The target is the cytotoxic translational repressor of a toxin-antitoxin stability system from the Terrabacteria group.

Target sequence (residues unprefixed): MTDRDPEPGSYRPFVAARAPGGRPANKPTYRVLVHRQYLDTWNELVDRVGITSAQQFWEHVATTPGKPPGVGSSTLLRGKHHGPKWPGYSRTIHYEISGAGRIDYQYCNDTKEGERGDAHPVVKILTIDLGSH

Starting antibody Fv (heavy chain H: and light chain L:, each numbered sequentially): VH: DVQLQESGPSLVKPSQTLSLTCSVTGDSITYSLWSWIRKFPGNRLEYMGYVNYYGDTRYNPSLKSRISITRDTSKNQYYLDLNSVTTEDTATYYCANLIRGYWGQGTLVTVSA VL: DIVLTQSPATLSVTPGNSVSLSCRASQSVNKELHWYQQKSHESPRLLIKYASTLESGIPSRFSGSGSGTDFTLSINSVETEDFGMYFCQQSFESPKTFGGGTKLEIK

The two are predicted to dock like this:
């Protein structure tokens, strides 16, 4: 199956990200998307950083992306290159995963992107850099 | 120690489906990403695709929906089906977890009338 | 697809000497370039991941360098067990692709 060719009115170039390592304990309140460039890296996350770290990141971004994570650390990045990339989005948040790994994302609580008419909460994973783990 | 072992026929006729099994011991396949790679005569390697925890797959577009990768977590096995094979599909087939560096020993499959 | 071009195709070396193998990508793969060794009748063996990180259990005479499009695998003081095929592989963009290989052989 050739996946990830965006439909008109989609979140292009972002695609849906599924919870790593299986069904999450809590229902997500944010739609989590990943930049298409990093889809394979996203699907490899458990192998790269371990299931515990991968699931901790998921729980954080899928429920409370704008708050300090319960486990691990995140930093709101400053500077002109880290400002919101879309209306209503946060600045870039830098999440440290499993020591040397980093995931950068922005979130919006009420985006109307795509062809949906309703405001809905979204996280866009912009980059995944797991270093040389 | 983790071990991967390919099994299946060594000879397949053109137009048939090539079906292989990868048996994994020493680790669970449940939450990892598992791949198939093939090596053609002349040492050219091709990444074919993977299956993940949800059973989601991503395939090399060169295989044009001829490929299917599936799994059975109760048997700790995952599978390759390649439809409508031709002699150009003759290769050594490897199952692998590229991230963890696990490879099977490889199985040569010849496609011949 | 990202094409990885390896050179030379064959490299003859006397054991004890050092060599460098080249891999050039058709577009940037950042540091997502990995090196494998494959000896006759064996499976590929991961040597270097993410351009420069030595895989656990691999001798320190192996090292990798590069970023973007130009990458090098270096072997200091080649040993007789090092002869065989060497492949680079990128994981930056789907589909993952491999180079055509360099054969390292005894001079």
């Amino acid at each position: 199956m050739t996946d990830r060719d965006p439909e008109p009115g989609s979140y292009r170039p972002f695609v849906a990200a599924r919870a790593p390592g299986g069904r999450p304990a809590n229902k997500p309140t944010y739609r989590v998307l990943v930049h298409r460039q990093y889809l394979d890296t996203w699907n490899e996350l458990v192998d790269r950083v371990g299931i515990t770290s991968a699931q901790q990141f998921w729980e954080h971004v899928a429920t409370t992306p704008g708050k300090p994570p319960g486990v691990g650390s995140s930093t709101l990045l400053r500077g002109k290159h880290h400002g919101p990339k879309w209306p209503g989005y946060s600045r870039t948040i830098h999440y440290e995963i499993s020591g040397a790994g980093r995931i950068d994302y922005q979130y919006c609580n009420d985006t109307k992107e795509g062809e949906r008419g309703d405001a809905h909460p979204v996280v866009k994973i912009l980059t995944i850099d797991l270093g040389s783990h | 120690d983790v071990q991967l072992q390919e099994s299946g026929p060594s000879l397949v006729k053109p137009s048939q489906t090539l079906s292989l099994t990868c048996s994994v011991t020493g680790d669970s396949i449940t939450y990892s990403l598992w791949s198939w790679i093939r090596k053609f005569p002349g040492n050219r390697l091709e990444y074919m695709g993977y299956v993940n925890y949800y059973g989601d797959t991503r395939y090399n577009p060169s295989l044009k929906s001829r490929i299917s990768i599936t799994r059975d977590t109760s048997k700790n096995q995952y599978y390759l089906d390649l439809n409508s094979v031709t002699t150009e599909d003759t290769a050594t087939y490897y199952c692998a977890n590229l991230i963890r560096g696990y490879w099977g020993q490889g199985t040569l499959v010849t496609v011949s009338a | 697809d990202i094409v990885l071009t390896q050179s030379p195709a064959t490299l003859s070396v006397t054991p004890g000497n050092s060599v460098s193998l080249s891999c050039r990508a058709s577009q940037s793969v950042n540091k997502e370039l990995h090196w494998y060794q494959q000896k006759s009748h064996e499976s590929p063996r991961l040597l270097i991941k993410y351009a420069s990180t030595l895989e656990s259990g691999i001798p320190s005479r192996f090292s990798g360098s590069g970023s973007g499009t130009d990458f090098t695998l270096s072997i200091n003081s080649v040993e007789t067990e090092d002869f065989g095929m060497y492949f680079c592989q990128q994981s930056f963009e789907s589909p993952k692709t491999f180079g055509g290989g360099t054969k390292l052989e005894i001079k």

All structures and effects described here are computed predictions, and none has been confirmed by experiment.

## Mutant 1: H:Tyr50Leu

Q: What does H:Tyr50Leu do in CDR-H2?

A: Predicted binding is sharply reduced. The tyrosine lies against Asp40 and Asn43 on a target helix and hydrogen-bonds to both. Leucine has neither the ring nor the hydroxyl, which probably explains why the mutant cannot be placed reliably. The starting design remains the incumbent, the best so far.

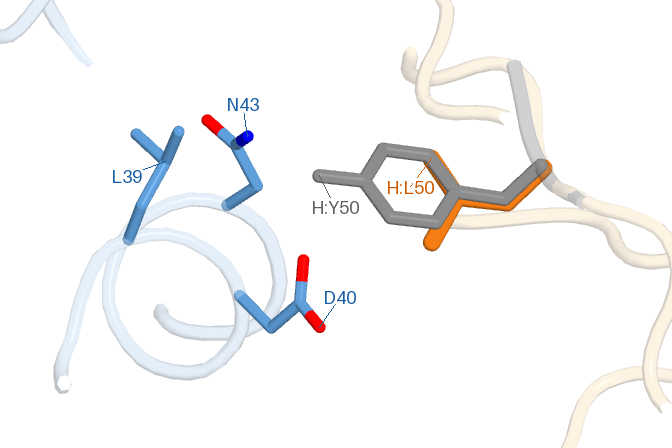
H:Tyr50Leu laid onto the incumbent's pose, with the old side chain gray, the new one orange, and target Leu39, Asp40 and Asn43 blue. Here and below, any dashes link polar atoms that lie close in one sampled model; the discussion ignores those that don't recur across predictions.

## Mutant 2: H:Tyr59Trp

Q: How does a larger ring in CDR-H2, H:Tyr59Trp, fare?

A: It leaves predicted binding essentially unchanged. The tyrosine grazes target Met1, while tryptophan rests on Thr2. Elsewhere, Asp40 gains a hydrogen bond from L:Ser94 but loses its salt bridge to L:Lys96, and H:Arg58 is no longer near the like-charged Arg36. These shifts may cancel out, and the replacement is not kept.

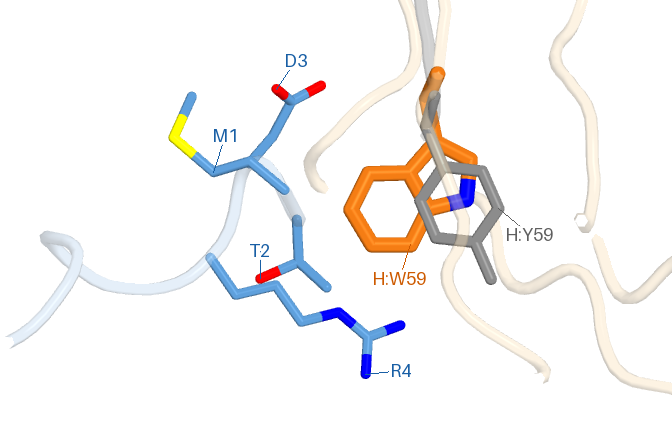
H:Tyr59Trp beside target Met1, Thr2, Asp3 and Arg4.

## Mutant 3: H:Ser32Asn/H:Tyr59Trp/L:Phe92Tyr

Q: What comes of H:Ser32Asn/H:Tyr59Trp/L:Phe92Tyr, spanning CDR-H1, CDR-H2 and CDR-L3?

A: Predicted binding is reduced. In the incumbent, H:Ser32 hydrogen-bonds to target Asp47 and L:Phe92 leans on Gln37, but the mutant's contacts are too uncertain to read. Since H:Tyr59Trp alone is neutral, suspicion falls on the other replacements, whose effects cannot be separated.

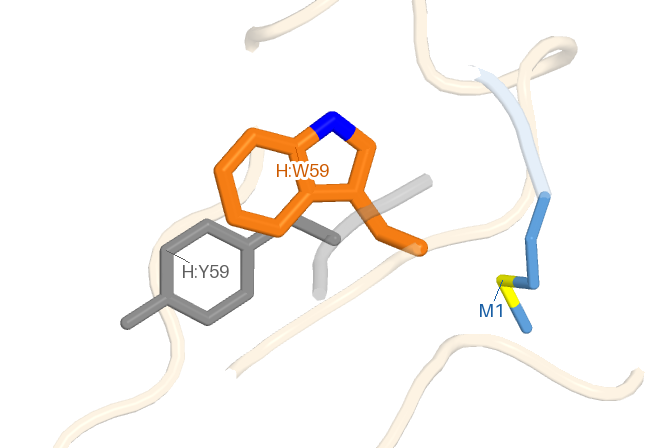
H:Tyr59Trp in the combined mutant, with target Met1.

## Mutant 4: H:Leu33Asn

Q: What happens when H:Leu33Asn puts an amide into CDR-H1?

A: The replacement reduces predicted binding. Leucine sits against Asn43 and Glu44 of the target helix, and with asparagine no dependable pose emerges. The side chains are similar in size, so the loss of nonpolar surface is a plausible cause.

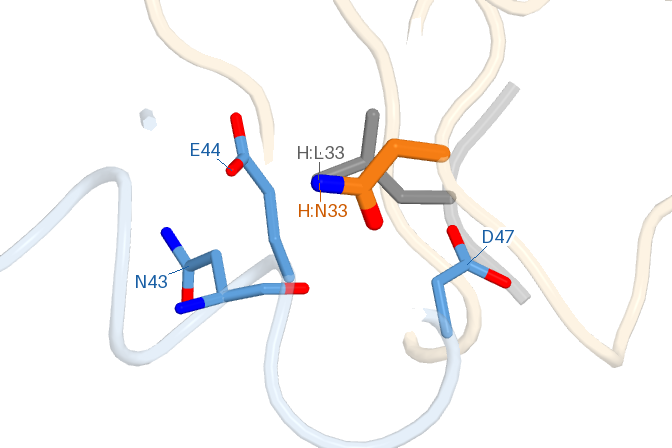
H:Leu33Asn with target Asn43, Glu44 and Asp47.

## Mutant 5: L:Phe92Val

Q: How does CDR-L3 respond to L:Phe92Val?

A: Predicted binding is reduced. Phenylalanine rests on Gln37 in a target loop, which the shorter valine may fail to reach. The mutant's placement is too doubtful to confirm this.

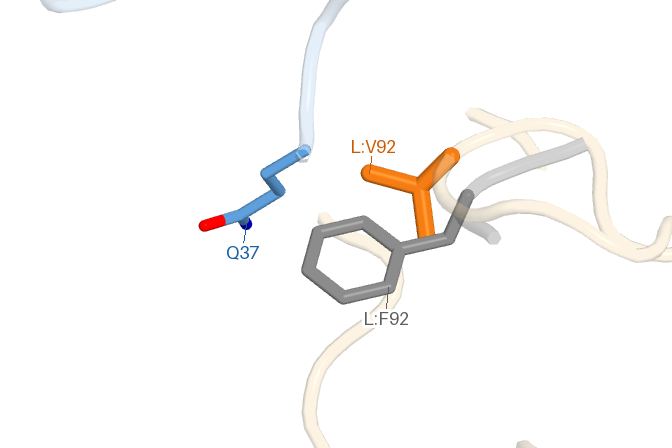
L:Phe92Val with target Gln37.

## Mutant 6: H:Ile99Glu

Q: What is the effect of adding a charge to CDR-H3 with H:Ile99Glu?

A: It greatly reduces predicted binding. Isoleucine nestles against target Glu44, Asp47 and Arg48. Glutamate could in principle pair with the arginine, but repulsion from the neighboring acids and the cost of burying a charge likely dominate. No convincing pose results.

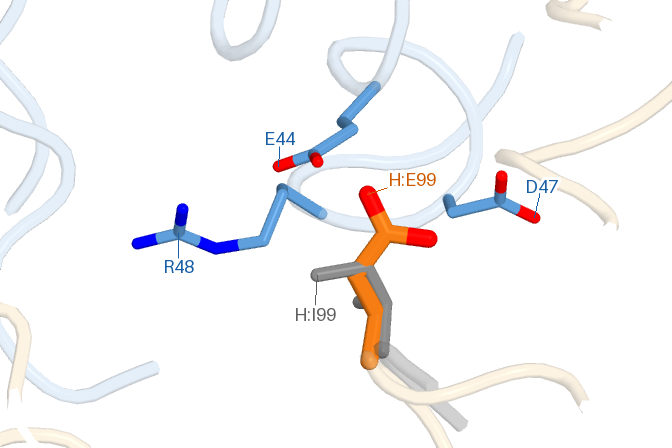
H:Ile99Glu laid onto the incumbent's pose, with target Glu44, Asp47 and Arg48.

## Mutant 7: H:Tyr50Glu

Q: What about an acid in CDR-H2, H:Tyr50Glu?

A: Predicted binding is again heavily reduced, and the pose is uncertain. Glutamate removes the ring and hydroxyl that engage target Asp40 and Asn43. It would also put negative charge near Asp40, probably compounding the loss.

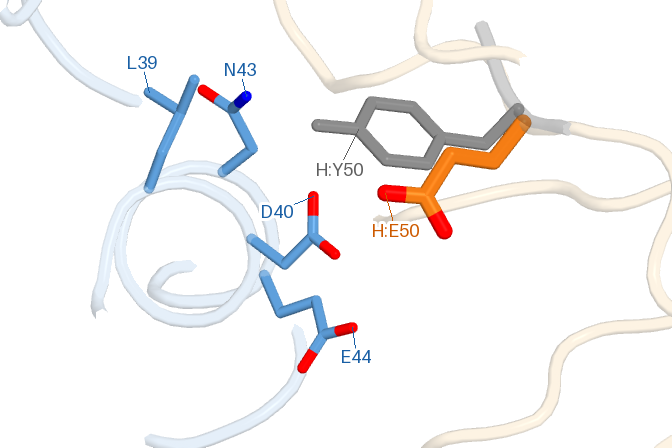
H:Tyr50Glu overlaid on the incumbent's pose, with target Leu39, Asp40, Asn43 and Glu44.

## Mutant 8: H:Tyr50Arg

Q: And the opposite charge, H:Tyr50Arg?

A: This too reduces predicted binding by a wide margin. Arginine looks like a natural partner for target Asp40, yet the complex finds no trustworthy arrangement. With nonpolar, acidic and basic replacements all faring badly, the site seems to need tyrosine's flat ring and precisely placed hydroxyl.

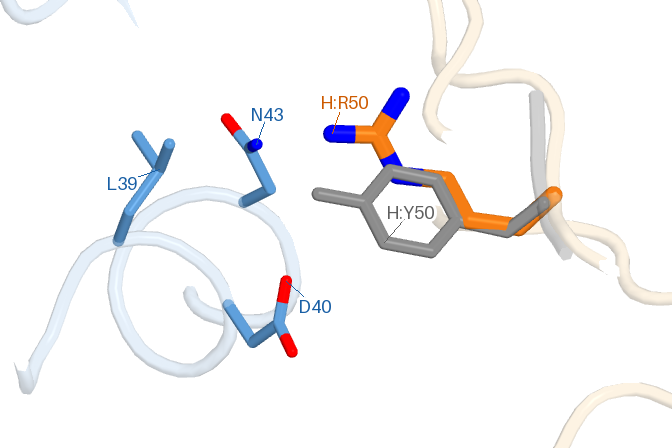
H:Tyr50Arg overlaid on the incumbent's pose, with target Leu39, Asp40 and Asn43.

## Mutant 9: L:Ser94Tyr

Q: What does the added bulk of L:Ser94Tyr do in CDR-L3?

A: The result is reduced predicted binding. Serine only brushes target Asp40, which is already engaged by H:Tyr50, H:Arg58 and L:Lys96. A large ring may crowd that cluster, though there is no reliable pose to check.

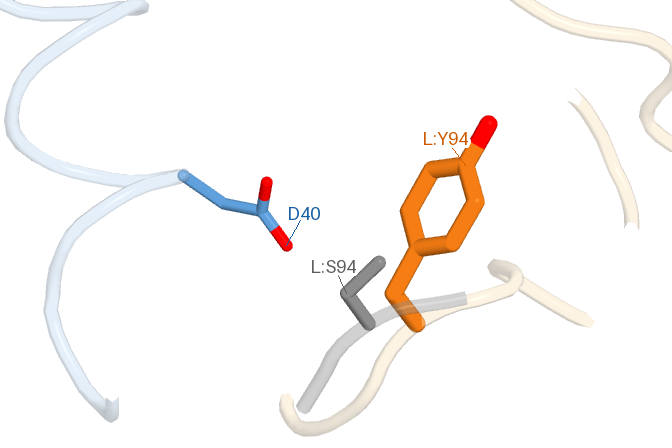
L:Ser94Tyr with target Asp40.

## Mutant 10: H:Arg100Met

Q: How does removing a charge from CDR-H3 with H:Arg100Met play out?

A: Predicted binding is severely reduced. Arginine forms a salt bridge with Asp47 on the target helix. Methionine is also long and flexible but cannot pair with an acid, and the pose becomes uncertain, suggesting that the charge matters.

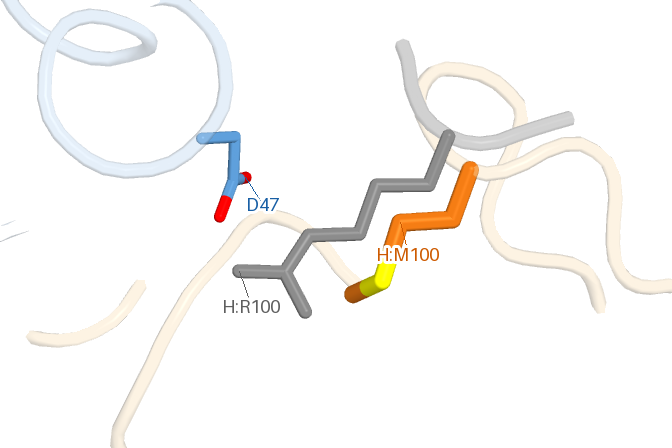
H:Arg100Met with target Asp47.

## Mutant 11: H:Ile99Val

Q: What follows from trimming one carbon off CDR-H3 with H:Ile99Val?

A: Predicted binding is greatly improved, and this mutant becomes the incumbent. Valine touches target Glu44, Asp47 and Arg48 just as isoleucine does, so the contacts do not explain the gain. Perhaps the smaller side chain, still branched and nonpolar, fits the helix more comfortably.

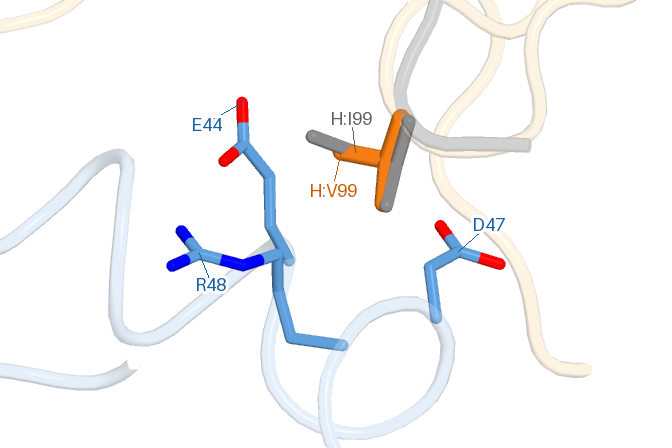
H:Ile99Val with target Glu44, Asp47 and Arg48.

## Mutant 12: L:Glu93Phe

Q: How does exchanging an acid for a ring in CDR-L3, L:Glu93Phe, turn out?

A: It improves predicted binding and joins H:Val99 in the incumbent. Either side chain merely skims target Gln37, although H:Tyr53 now meets Val46. Shedding negative charge near an acidic helix may help, but the local contacts offer no clear reason.

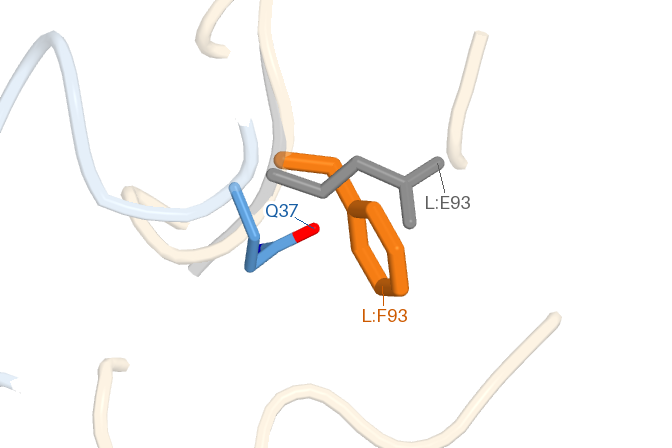
L:Glu93Phe with target Gln37.

## Mutant 13: H:Asn52Thr

Q: What does H:Asn52Thr change in CDR-H2?

A: Predicted binding is improved, and the replacement is carried forward. Asparagine hardly reaches target Asn43, whereas threonine, with its branching methyl group, settles against it. That closer fit apparently outweighs H:Tyr53 losing contact with Pro20 and Val46.

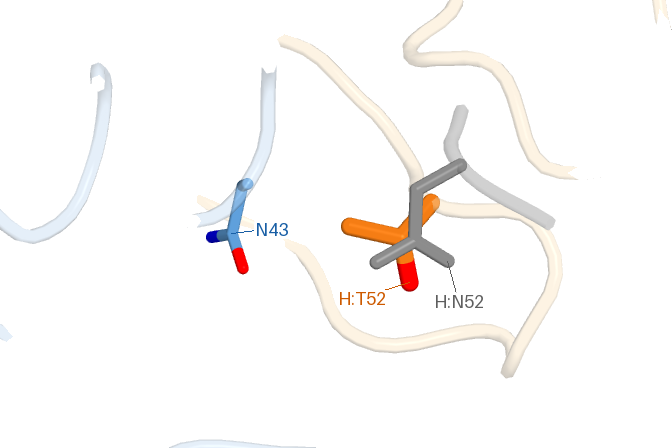
H:Asn52Thr with target Asn43.

## Mutant 14: H:Tyr31Ser/H:Val99Ile/L:Phe92Leu

Q: Where does H:Tyr31Ser/H:Val99Ile/L:Phe92Leu, across CDR-H1, CDR-H3 and CDR-L3, lead?

A: Predicted binding is reduced, and the pose shifts. H:Tyr31 covers target Gly21, Gly22 and Ile51, while serine only grazes Asp47. H:Ile99 keeps Glu44 and Asp47 but loses Arg48. L:Leu92 moves onto Tyr38, giving up the packing and backbone hydrogen bond that phenylalanine has with Gln37.

New contacts, including a salt bridge from L:Glu32 to Arg48, come with losses such as H:Arg58's packing against Asp40. Undoing the valine replacement probably contributes, but the blame cannot be apportioned. The incumbent stays.

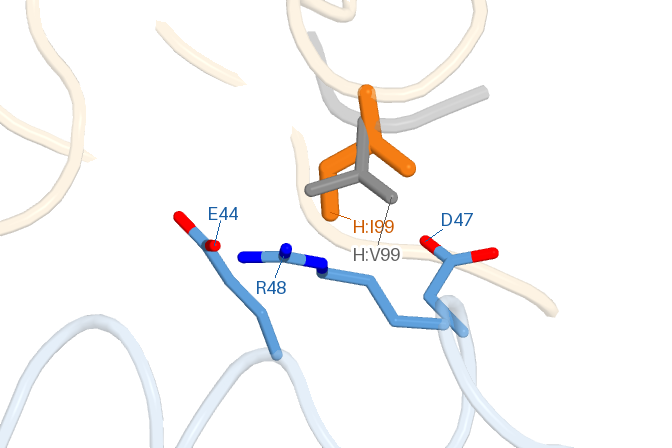
H:Val99Ile with target Glu44, Asp47 and Arg48.

## Mutant 15: H:Leu33Thr/H:Thr52Ala/L:Phe93Leu

Q: What do the smaller side chains of H:Leu33Thr/H:Thr52Ala/L:Phe93Leu do?

A: Predicted binding is roughly unchanged, so none is adopted. H:Thr33 still lies against target Glu44, hydrogen-bonds to the backbone of Asn43, and uses its own backbone to bond to Asp47. H:Ala52 retains contact with Asn43, and L:Leu93 stays at the fringe of Gln37.

L:Tyr50 gains Gly131, while H:Tyr54 stops packing against Ala19 and L:Phe92 loses its backbone bond to Gln37. The gains and losses may simply balance.

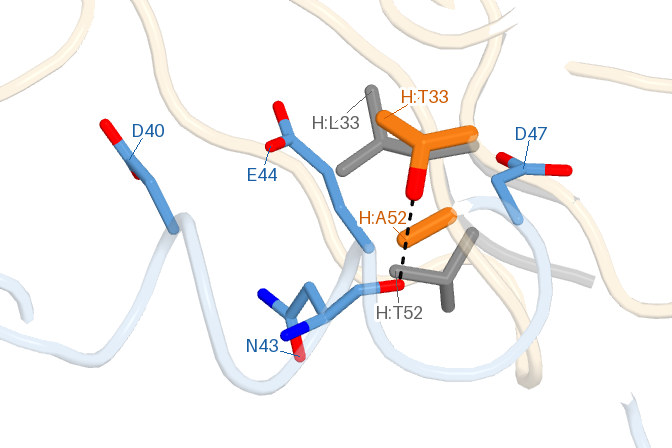
H:Leu33Thr/H:Thr52Ala with target Asp40, Asn43, Glu44 and Asp47.

## Mutant 16: H:Leu33Ile

Q: Does moving a side-chain branch with H:Leu33Ile matter?

A: Predicted binding comes out about unchanged, and the incumbent stands. Isoleucine meets target Asn43 and Glu44 as leucine does, so this CDR-H1 site appears to accept either nonpolar shape.

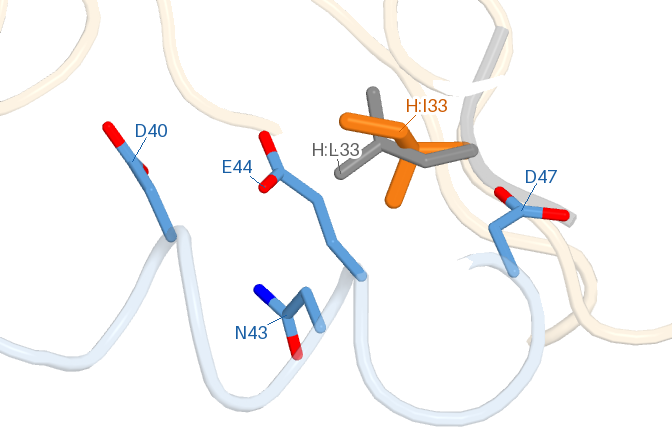
H:Leu33Ile with target Asp40, Asn43, Glu44 and Asp47.

## Mutant 17: H:Tyr31Phe/H:Leu33Val/H:Thr52Leu

Q: How does H:Tyr31Phe/H:Leu33Val/H:Thr52Leu, in CDR-H1 and CDR-H2, fare?

A: The set improves predicted binding and becomes the incumbent. H:Phe31 keeps target Gly21 and Ile51 but drops Gly22. H:Val33 holds Glu44, leaves Asn43 and gains a backbone hydrogen bond to Asp47, while H:Leu52 takes over threonine's contact with Asn43.

H:Tyr53 picks up Pro20, while packing is lost between H:Tyr54 and Ala19 and between H:Arg100 and Asp47. A smaller residue at H:33 may complement a larger one at H:52, but no single replacement can be credited.

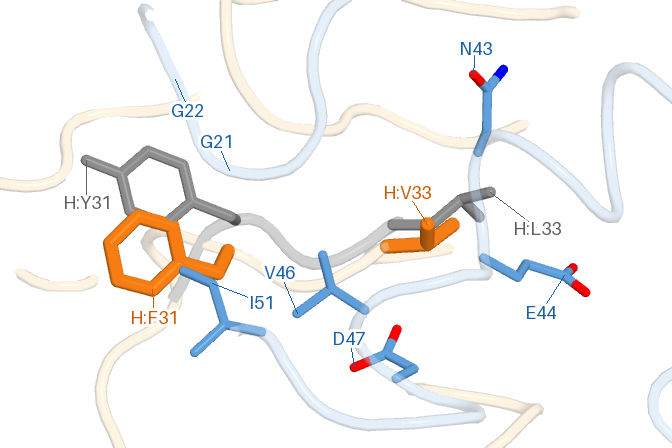
H:Tyr31Phe/H:Leu33Val with target Gly21, Gly22, Asn43, Glu44, Val46, Asp47 and Ile51.

## What the predictions favor

The best design is Mutant 17, which carries H:Tyr31Phe/H:Leu33Val/H:Asn52Leu/H:Ile99Val/L:Glu93Phe relative to the start. Its predicted binding is greatly improved, and its interface is modelled with confidence.

Final sequence: VH: DVQLQESGPSLVKPSQTLSLTCSVTGDSITFSVWSWIRKFPGNRLEYMGYVLYYGDTRYNPSLKSRISITRDTSKNQYYLDLNSVTTEDTATYYCANLVRGYWGQGTLVTVSA VL: DIVLTQSPATLSVTPGNSVSLSCRASQSVNKELHWYQQKSHESPRLLIKYASTLESGIPSRFSGSGSGTDFTLSINSVETEDFGMYFCQQSFFSPKTFGGGTKLEIK

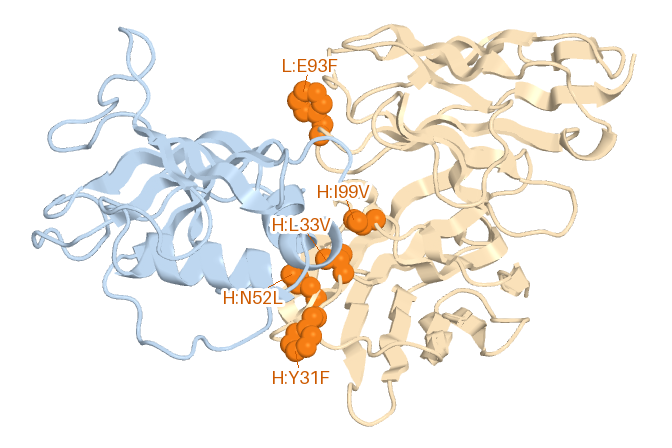
The final complex, with the target pale blue, the binder pale orange, and side chains that differ from the start as orange spheres.

The predictions favor a binder that meets the target's acidic helix with well-placed polar partners: tyrosine at H:50 for Asp40 and Asn43, and arginine at H:100 for Asp47. Salt bridges from H:Arg58 to Asp40 and from L:Lys96 to Asp40 and Glu44 fit this pattern, though they are untested.

Around these, the predictions favor snug, mostly nonpolar packing. Valine is the best residue tried at H:99, a branched aliphatic side chain suits H:33, and H:52 does well with threonine or leucine against Asn43. At the edges, the best design keeps aromatic rings at H:31 and L:92 and has phenylalanine in place of the acid at L:93. The contacts of H:Tyr53, H:Tyr54 and H:Asp56 with the Arg18 to Gly22 loop, and of L:Tyr50 with Arg48 and Ser132, remain unprobed.

The changes to avoid, by these predictions, are replacing H:Tyr50, neutralizing H:Arg100, and introducing an acid at H:99, asparagine at H:33, valine at L:92 or a bulky ring at L:94.